# Side-chain changes in a minibinder against a bacterial DinB family protein

A surface that mixes aromatic rings and prolines with charged side chains poses a chemical problem: a binder must cover the nonpolar parts without stranding polar groups away from water. The site considered here, on a bacterial DinB family protein, is such a surface. All structures and effects on binding are computational predictions, not measurements.

Target sequence: MTAQEHLVRLSDRNFQTLSQTVRAFPKDKLDWKPAPGSRSALDQLQEIATILEASGDMYKTYKLEFNPEDFGAWMERRQQYTDAEELLQMIEKVTASNNETIMGIPEEDLVKPFEMPWPGEFRVIDVLGYHPWNMAYHDAQINYIASMLETPGEE

Starting minibinder, 64 residues: SEFYKRIKELQYLIFNARTRKEREEVIKALVDFLKGYPDKKKEESLGLFKHFYGVTDKEIEEAQ

Co-folded model of the target and the binder:
């Protein structure tokens, strides 16, 4: 199994677990924030559904540019989507499209540098793992929010 | 642009801050830098730092 085949398998698995989490989540609490500075399940789903589009052509250029103007546009773009099933359909499409991107990258490119806006040594293969990581990260946070809704002292 | 170059420098600095004092200095530099720009650029820039670098509203207020 190639590294790219592994990432595709991981992406599909992580989408399935995210989907299960979201479909079990109480719809009337989708936009609930556990604390004033925290993020709702809705906010996190909006991010997963839209961040790869907002990242532009980074998998063609091997560079992520994400300036304040991009952030502002991204916030305006993502806040339109408030329905959980619509968001899951968007994430499913993004996952499928990203799997095509993963499989389309030449193997010799996997070790090439990828320029990120923050410090570190990143290679193309490291950044190709972003979408499956992003789904798992936010899946875990959404599950934690759900546990708070079932526990006394939730606020 | 010089705006985006400075924002990138501040992102680098906040990411690498090792102490509370270093972090506070970077946030103050950010807030001071943004004073010279329209509200839309301030909102977008502060939003980016809050979202990706965990900068709080309290930290921004204290840097004013």
């Amino acid at each position: 199994m190639t590294a790219q085949e592994h990432l595709v398998r991981l992406s599909d698995r992580n989408f399935q677990t995210l989907s299960q989490t979201v479909r079990a989540f109480p719809k009337d609490k989708l936009d609930w924030k556990p604390a004033p500075g925290s993020r709702s399940a809705l906010d996190q789903l909006q991010e997963i559904a839209t961040i790869l589009e907002a990242s532009g052509d980074m998998y063609k250029t091997y560079k992520l540019e994400f300036n304040p103007e991009d952030f502002g546009a991204w916030m305006e773009r993502r806040q339109q989507y408030t329905d959980a099933e619509e968001l899951l359909q968007m994430i499913e499409k993004v996952t499928a499209s990203n799997n095509e991107t993963i499989m389309g990258i030449p193997e010799e490119d996997l070790v090439k540098p990828f320029e990120m806006p923050w410090p570190g040594e990143f290679r193309v293969i490291d950044v190709l793992g972003y979408h499956p990581w992003n789904m798992a990260y936010h899946d875990a946070q959404i599950n934690y929010i759900a546990s708070m809704l079932e526990t006394p002292g939730e606020e | 642009s010089e705006f985006y170059k400075r924002i990138k420098e501040l992102q680098y600095l906040i990411f690498n801050a090792r102490t509370r004092k270093e972090r506070e200095e970077v946030i103050k530099a950010l807030v001071d830098f943004l004073k010279g720009y329209p509200d839309k650029k301030k909102e977008e820039s502060l939003g980016l730092f809050k979202h990706f670098y965990g900068v709080t509203d309290k930290e921004i207020e204290e840097a004013q």

Binder helix 1 lies against the target's Pro68 and loop residue Pro119, while helix 3 runs from Pro68 to Phe66, Phe71 and Trp74. Each design modifies the baseline, the best sequence so far. Changes always refer to the binder, and their contact partners to the target.

## Design 1: Y12L, F15Y, H51V

In helix 1, Tyr12 and Phe15 rest on Pro119; in helix 3, His51 hydrogen-bonds to Glu47 and touches Phe71 and Trp74. Predicted binding is much weaker with these changes, and no reliable pose emerges. Valine cannot supply histidine's hydrogen bond, which may contribute.

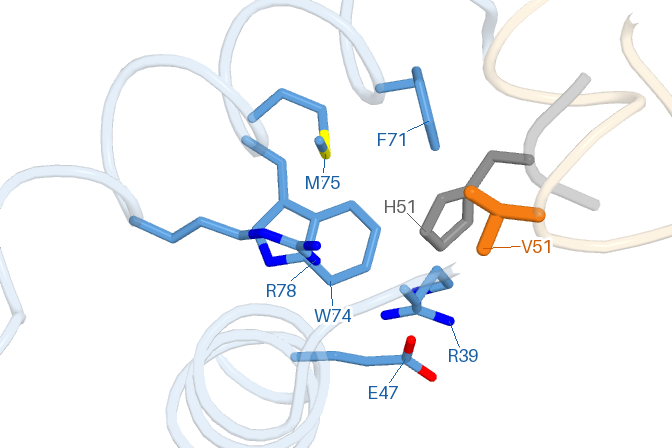
H51V near target Glu47, Phe71 and Trp74, with the old side chain gray, the new one orange and target residues blue. The close-ups each come from a single predicted structure, whose polar contacts are dashed; the discussion ignores those that don't recur across predictions.

## Design 2: F3E, Q11V, F52L

Phe3 and Gln11 only graze Pro68 and Pro117, respectively, whereas Phe52 sits against Phe66, Phe71 and Trp74. The changes are predicted to destabilize the complex severely. Placement becomes uncertain, but losing a ring from this aromatic cluster is a plausible cause.

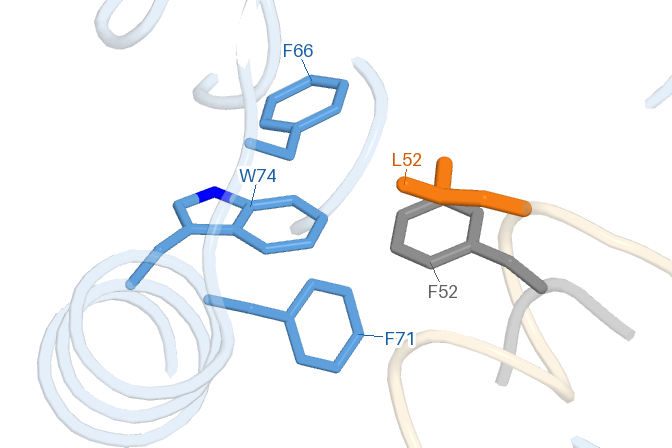
F52L beside target Phe66, Phe71 and Trp74.

## Design 3: K21E, E44D

Lys21, in helix 2, has no lasting target contact, and Glu44, in helix 3, lies over Pro68 and Gly72. Predicted affinity is higher, making this the baseline. Asp44 keeps the same partners and Glu21 remains unengaged, so the contacts do not explain the gain.

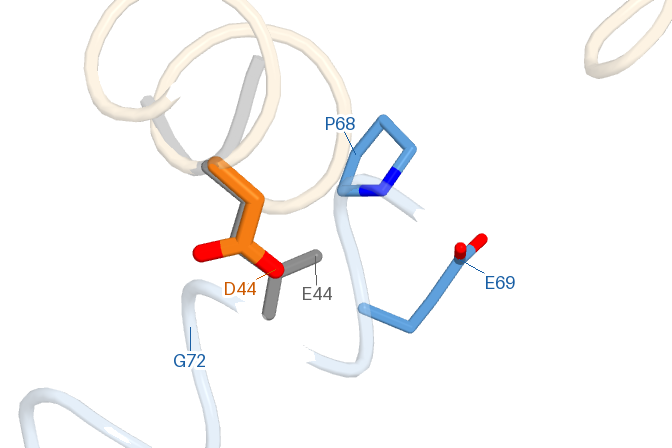
E44D near target Pro68, Glu69 and Gly72.

## Design 4: F15Y, D44I, L48K

Phe15 covers Pro119, Asp44 meets Pro68 and Gly72, and Leu48 lies against Pro68 and Phe71. Replacing them gives far lower predicted affinity and no dependable pose. Lysine would bring charge into a nonpolar contact, a possible penalty.

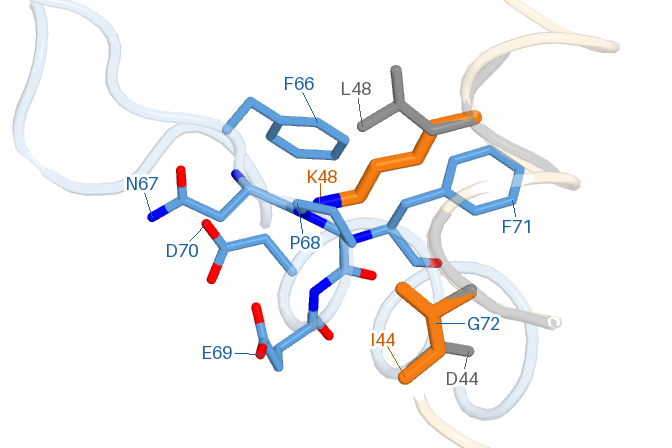
D44I and L48K, overlaid on the earlier design's pose, near target Pro68, Phe71 and Gly72.

## Design 5: H51F, Y53D

His51 links Glu47 to the rings of Phe71 and Trp74, while Tyr53 brushes Trp118. Predicted binding is much weaker, and the binder cannot be placed with confidence. Like valine, phenylalanine cannot hydrogen-bond to Glu47, although the new charge at 53 could also be responsible.

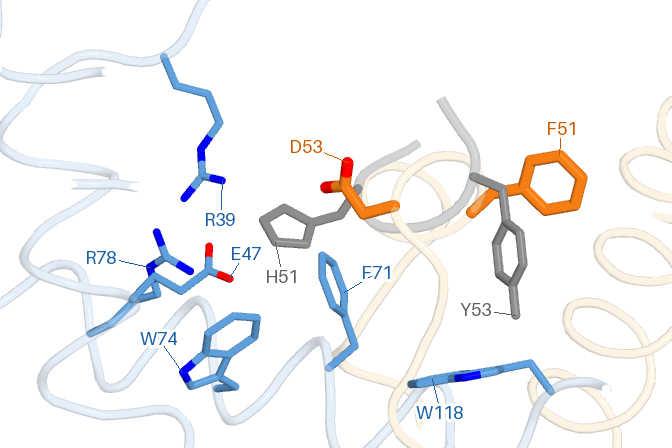
H51F and Y53D, overlaid on the earlier design's pose, near target Glu47, Trp74 and Trp118.

## Design 6: I7K, Y12L, K40E

Ile7 contacts Pro68, Tyr12 contacts Pro119, and Lys40, in helix 3, forms a salt bridge with Glu76. This combination is predicted to destabilize the complex greatly, leaving no trustworthy pose. Charge reversal at 40 could turn attraction into repulsion, and Lys7 may suit the proline poorly.

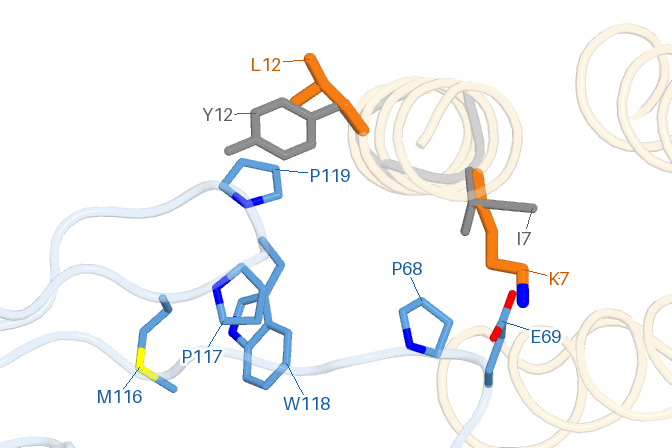
I7K and Y12L near target Pro68 and Pro119.

## Design 7: Y4H, K40Y, D44L

Tyr4 touches Asn67 and hydrogen-bonds to Glu69, Lys40 pairs with Glu76, and Asp44 lies over Pro68 and Gly72. Predicted affinity is far lower, with the pose unresolved. Removing the salt bridge or making position 44 hydrophobic could each account for this.

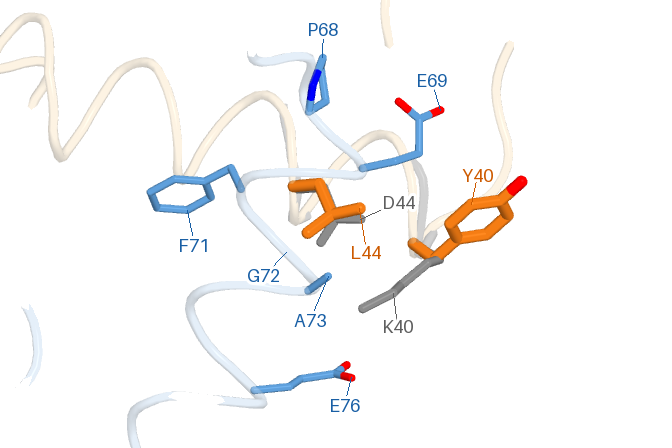
K40Y and D44L, overlaid on the earlier design's pose, near target Pro68, Gly72 and Glu76.

## Design 8: Y4N, S45A, L48I

Tyr4 engages Asn67 and Glu69, Ser45 touches Pro68, and Leu48 spans Pro68 and Phe71. Predicted binding is stronger, and the baseline takes up all three changes. Asn4 preserves the Glu69 hydrogen bond, while Ala45 and Ile48 keep their predecessors' partners. Alanine favors helices and may suit proline better than serine does, but its contribution is not isolated.

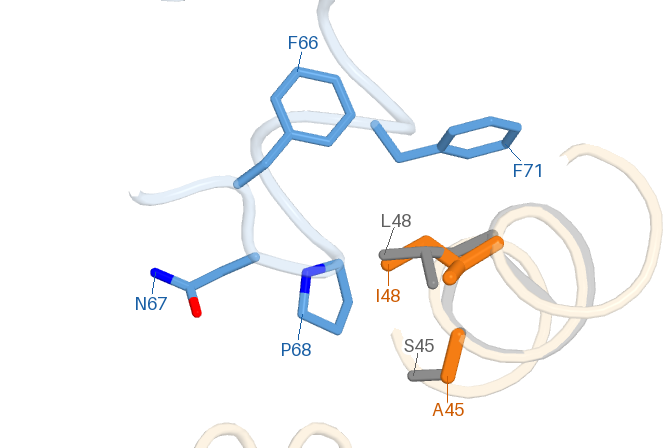
S45A and L48I near target Pro68 and Phe71.

## Design 9: D44Y, A45V, I48M

Asp44, Ala45 and Ile48 all meet Pro68, with Ile48 also reaching Phe71. The changes are predicted to destabilize the complex sharply, and no convincing pose remains. Added bulk at 44 and 45 may crowd the proline.

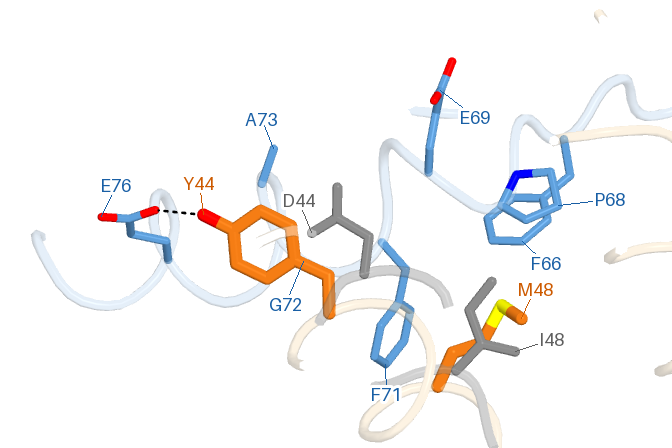
D44Y and I48M near target Pro68, Phe71 and Gly72.

## Design 10: A45I, Y53R

Ala45 sits against Pro68, and Tyr53 skims Trp118. Predicted affinity is much lower, and placement is unreliable. Branched isoleucine may not fit where a methyl group did, though arginine could share the blame.

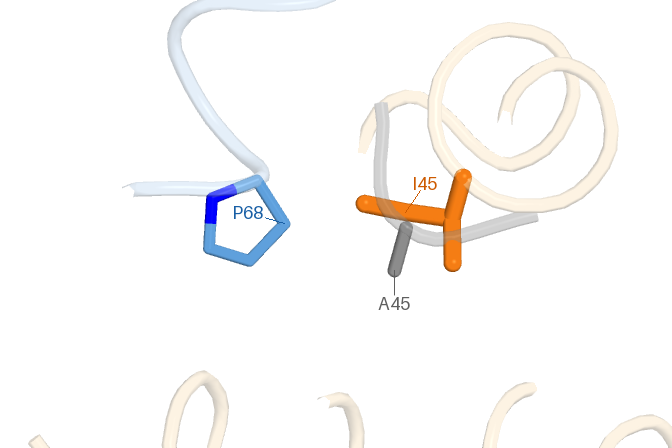
A45I beside target Pro68.

## Design 11: I7W, Y12E, I48Y

Ile7 touches Pro68, Tyr12 touches Pro119, and Ile48 contacts Pro68 and Phe71. The changes are predicted to stabilize the complex and enter the baseline.

Trp7 and Glu12 stay on their respective prolines. Tyr48 leaves Pro68, nestles among Phe66, Asn67, Phe71 and Trp118, and hydrogen-bonds to Trp118 and the Phe66 backbone. Elsewhere, Gln11 gains a hydrogen bond to the Pro117 backbone and contact with Pro119, Asp44 regains Gly72, and Asn4 loses Asn67. A ring tipped with a hydroxyl seems well suited to linking the two target loops, although the gain belongs to the changes jointly.

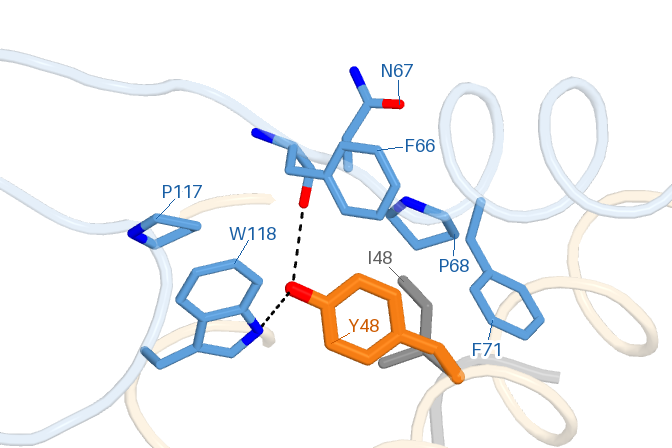
I48Y among target Phe66, Asn67, Phe71 and Trp118.

## Design 12: A45V, Y48V, Y53R

Ala45 meets Pro68, Tyr48 bridges Phe66 and Trp118, and Tyr53 now rests on Pro119. Predicted binding is far weaker. Val48 retains only Phe71, while Val45 and Arg53 make glancing contacts. Gln11 loses its hold, and Lys40 switches from Glu76 to Glu69. New contacts from Asn4 and Trp7 apparently cannot offset these losses.

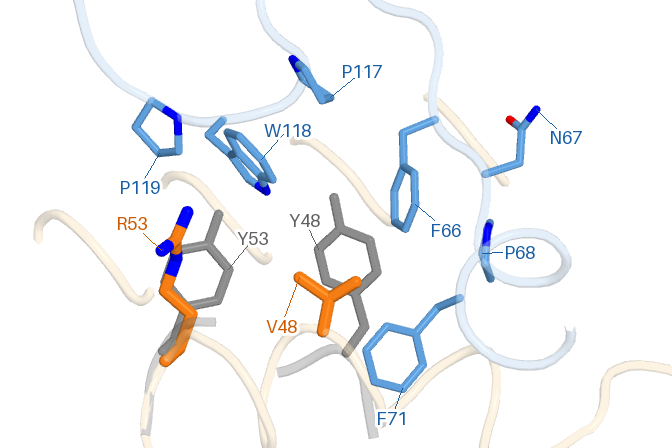
Y48V and Y53R near target Phe66, Phe71, Trp118 and Pro119.

## Design 13: E12Y, F15Q, Y48M

Glu12 and Phe15 lie against Pro119, and Tyr48 hydrogen-bonds to both loops. Predicted affinity is much lower. Tyr12 and Gln15 still touch Pro119, but Gln11 no longer does, and Phe52 loses Trp118. Met48 reaches Phe66 and Phe71 without hydrogen bonds, suggesting that nonpolar contact cannot fully replace tyrosine.

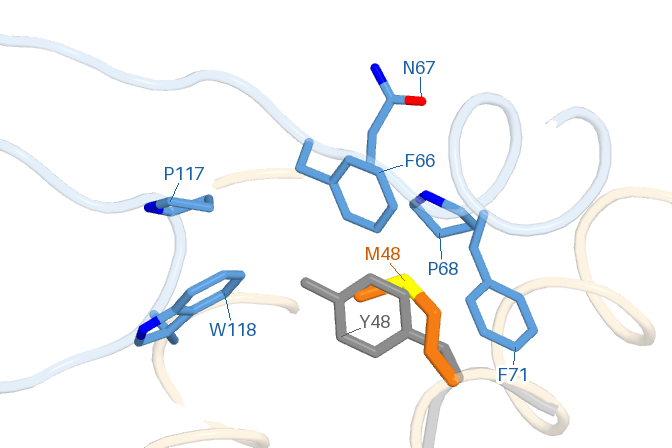
Y48M near target Phe66, Phe71 and Trp118.

## Design 14: F15R, K41D, A45R

Phe15 covers Pro119, Lys41 forms a salt bridge with Glu69, and Ala45 touches Pro68. A large destabilization of the complex is predicted. Both arginines keep their prolines, with Arg15 adding a hydrogen bond to the Pro119 backbone. However, Asp41 disengages, Phe3 leaves Pro68, and Gln11 loses its hydrogen bond. Placing an acid near Glu69 is a likely cost.

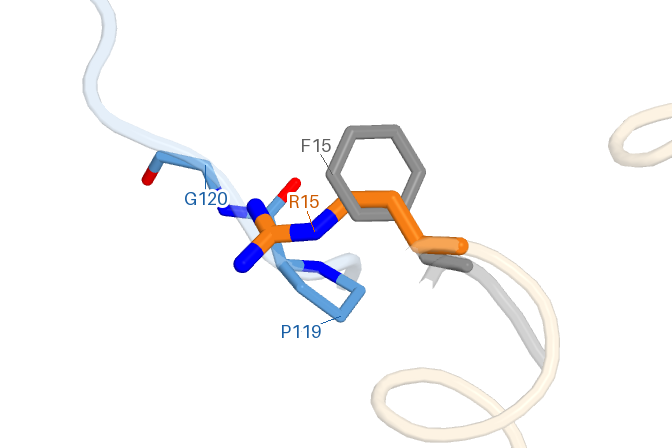
F15R beside target Pro119 and Gly120.

## Design 15: A45V, F52V

Ala45 contacts Pro68, while Phe52 lies among Phe66, Phe71 and Trp118. With valine at both positions, predicted binding is much weaker. Val45 keeps Pro68, but Val52 has no stable partner, probably because it is too short. Gln11 and Tyr48 also lose their hydrogen bonds to the target backbone.

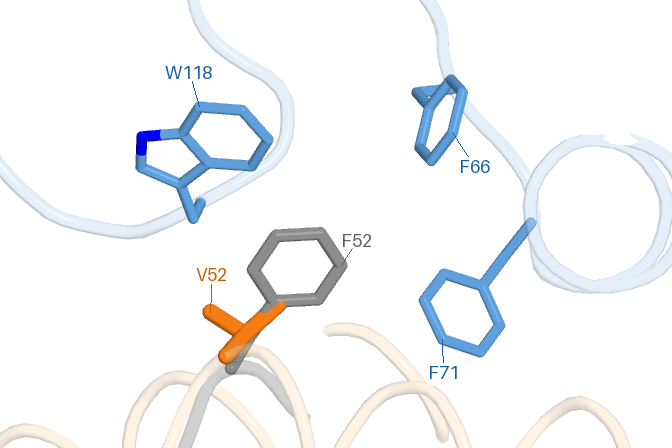
F52V near target Phe66, Phe71 and Trp118.

## Design 16: Q11L, E12Y, Y48M

Gln11 hydrogen-bonds to the Pro117 backbone, Glu12 touches Pro119, and Tyr48 links Phe66 with Trp118. The result is far lower predicted affinity. Leu11 and Tyr12 merely brush the loop, Met48 settles on Pro68 and Phe71, and Phe52 trades Trp118 for Trp74, which His51 loses. The missing hydrogen bonds at 11 and 48 probably loosen the grip on the loops.

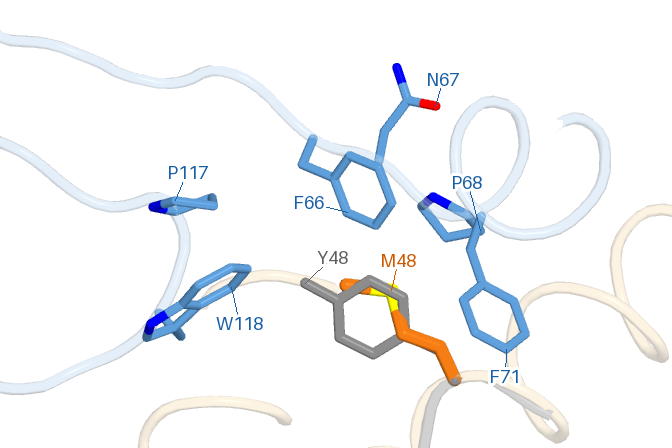
Y48M near target Pro68, Phe71 and Trp118.

## Design 17: F3Y, G47M, F52Y

Phe3 rests on Pro68, the binder's Gly47 scarcely reaches Phe71, and Phe52 contacts Phe66, Phe71 and Trp118. These changes are predicted to destabilize the complex strongly. Met47 gains Phe71, but Tyr3 only grazes Pro68, and both Tyr52 and Tyr48 lose Phe66. The added bulk may displace helix 3.

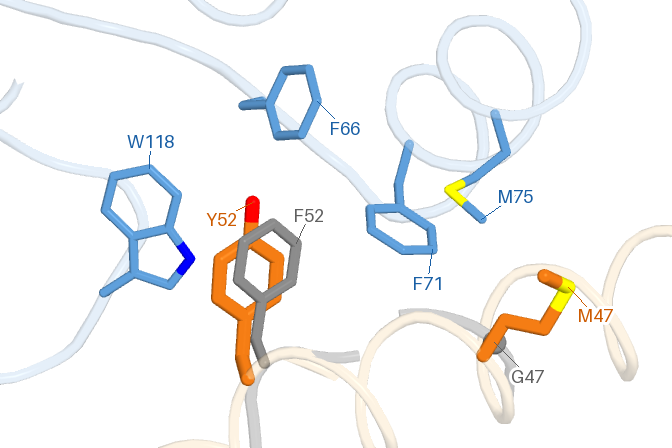
G47M and F52Y near target Phe66, Phe71 and Trp118.

## Design 18: Q11E, D44N

Gln11 hydrogen-bonds to the Pro117 backbone, and Asp44 lies over Pro68 and Gly72. Predicted binding is far weaker. Glu11 touches Trp118 and Pro119 without that bond, and Asn44 keeps only Pro68. Phe3 and Ala45 leave Pro68, and Tyr48 loses its bond to Phe66. A carboxylate cannot donate to a backbone carbonyl, which may explain part of the loss.

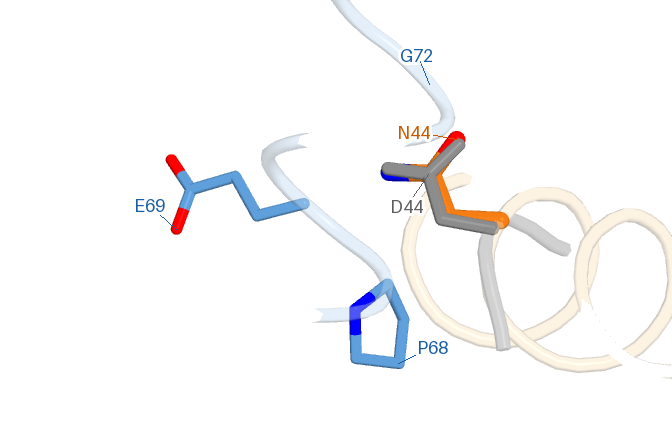
D44N near target Pro68, Glu69 and Gly72.

## What this target wants from a binder

Design 11 is the best overall, with a confidently modelled interface and much stronger predicted binding than the start. It carries Y4N, I7W, Y12E, K21E, E44D, S45A and L48Y.

Final sequence: SEFNKRWKELQELIFNARTREEREEVIKALVDFLKGYPDKKKEDALGYFKHFYGVTDKEIEEAQ

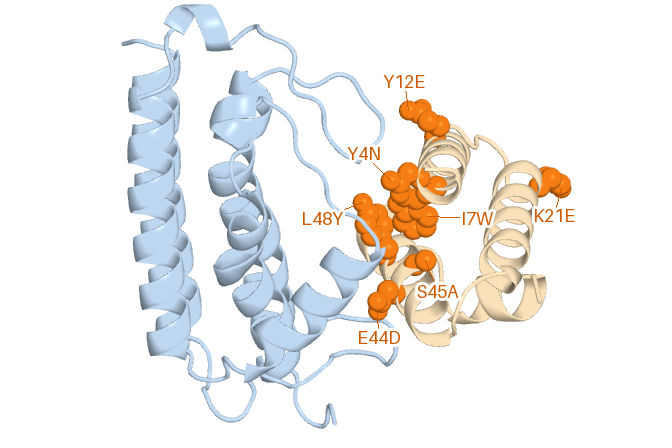
The final complex, with the target pale blue, the binder pale orange and side chains that differ from the start as orange spheres.

Because every design combines changes, individual preferences remain inferences. The predictions favor an aromatic center on binder helix 3: Tyr48 hydrogen-bonding to both target loops, Phe52 against Phe66, Phe71 and Trp118, and His51 pairing with Glu47. Around target Pro68, they favor rings at 3 and 7, a short acid at 44 and a small residue at 45. At the Pro117–Pro119 loop, they favor a hydrogen-bond donor such as Gln11, supported by Glu12, Phe15 and Tyr53. Lys40 and Lys41 complement the target's Glu76 and Glu69.

The predictions argue against acids at 40 or 41, hydrophobic bulk at 44, larger residues at 45, smaller ones at 52, and replacements that sacrifice the hydrogen bonds at 11, 48 or 51.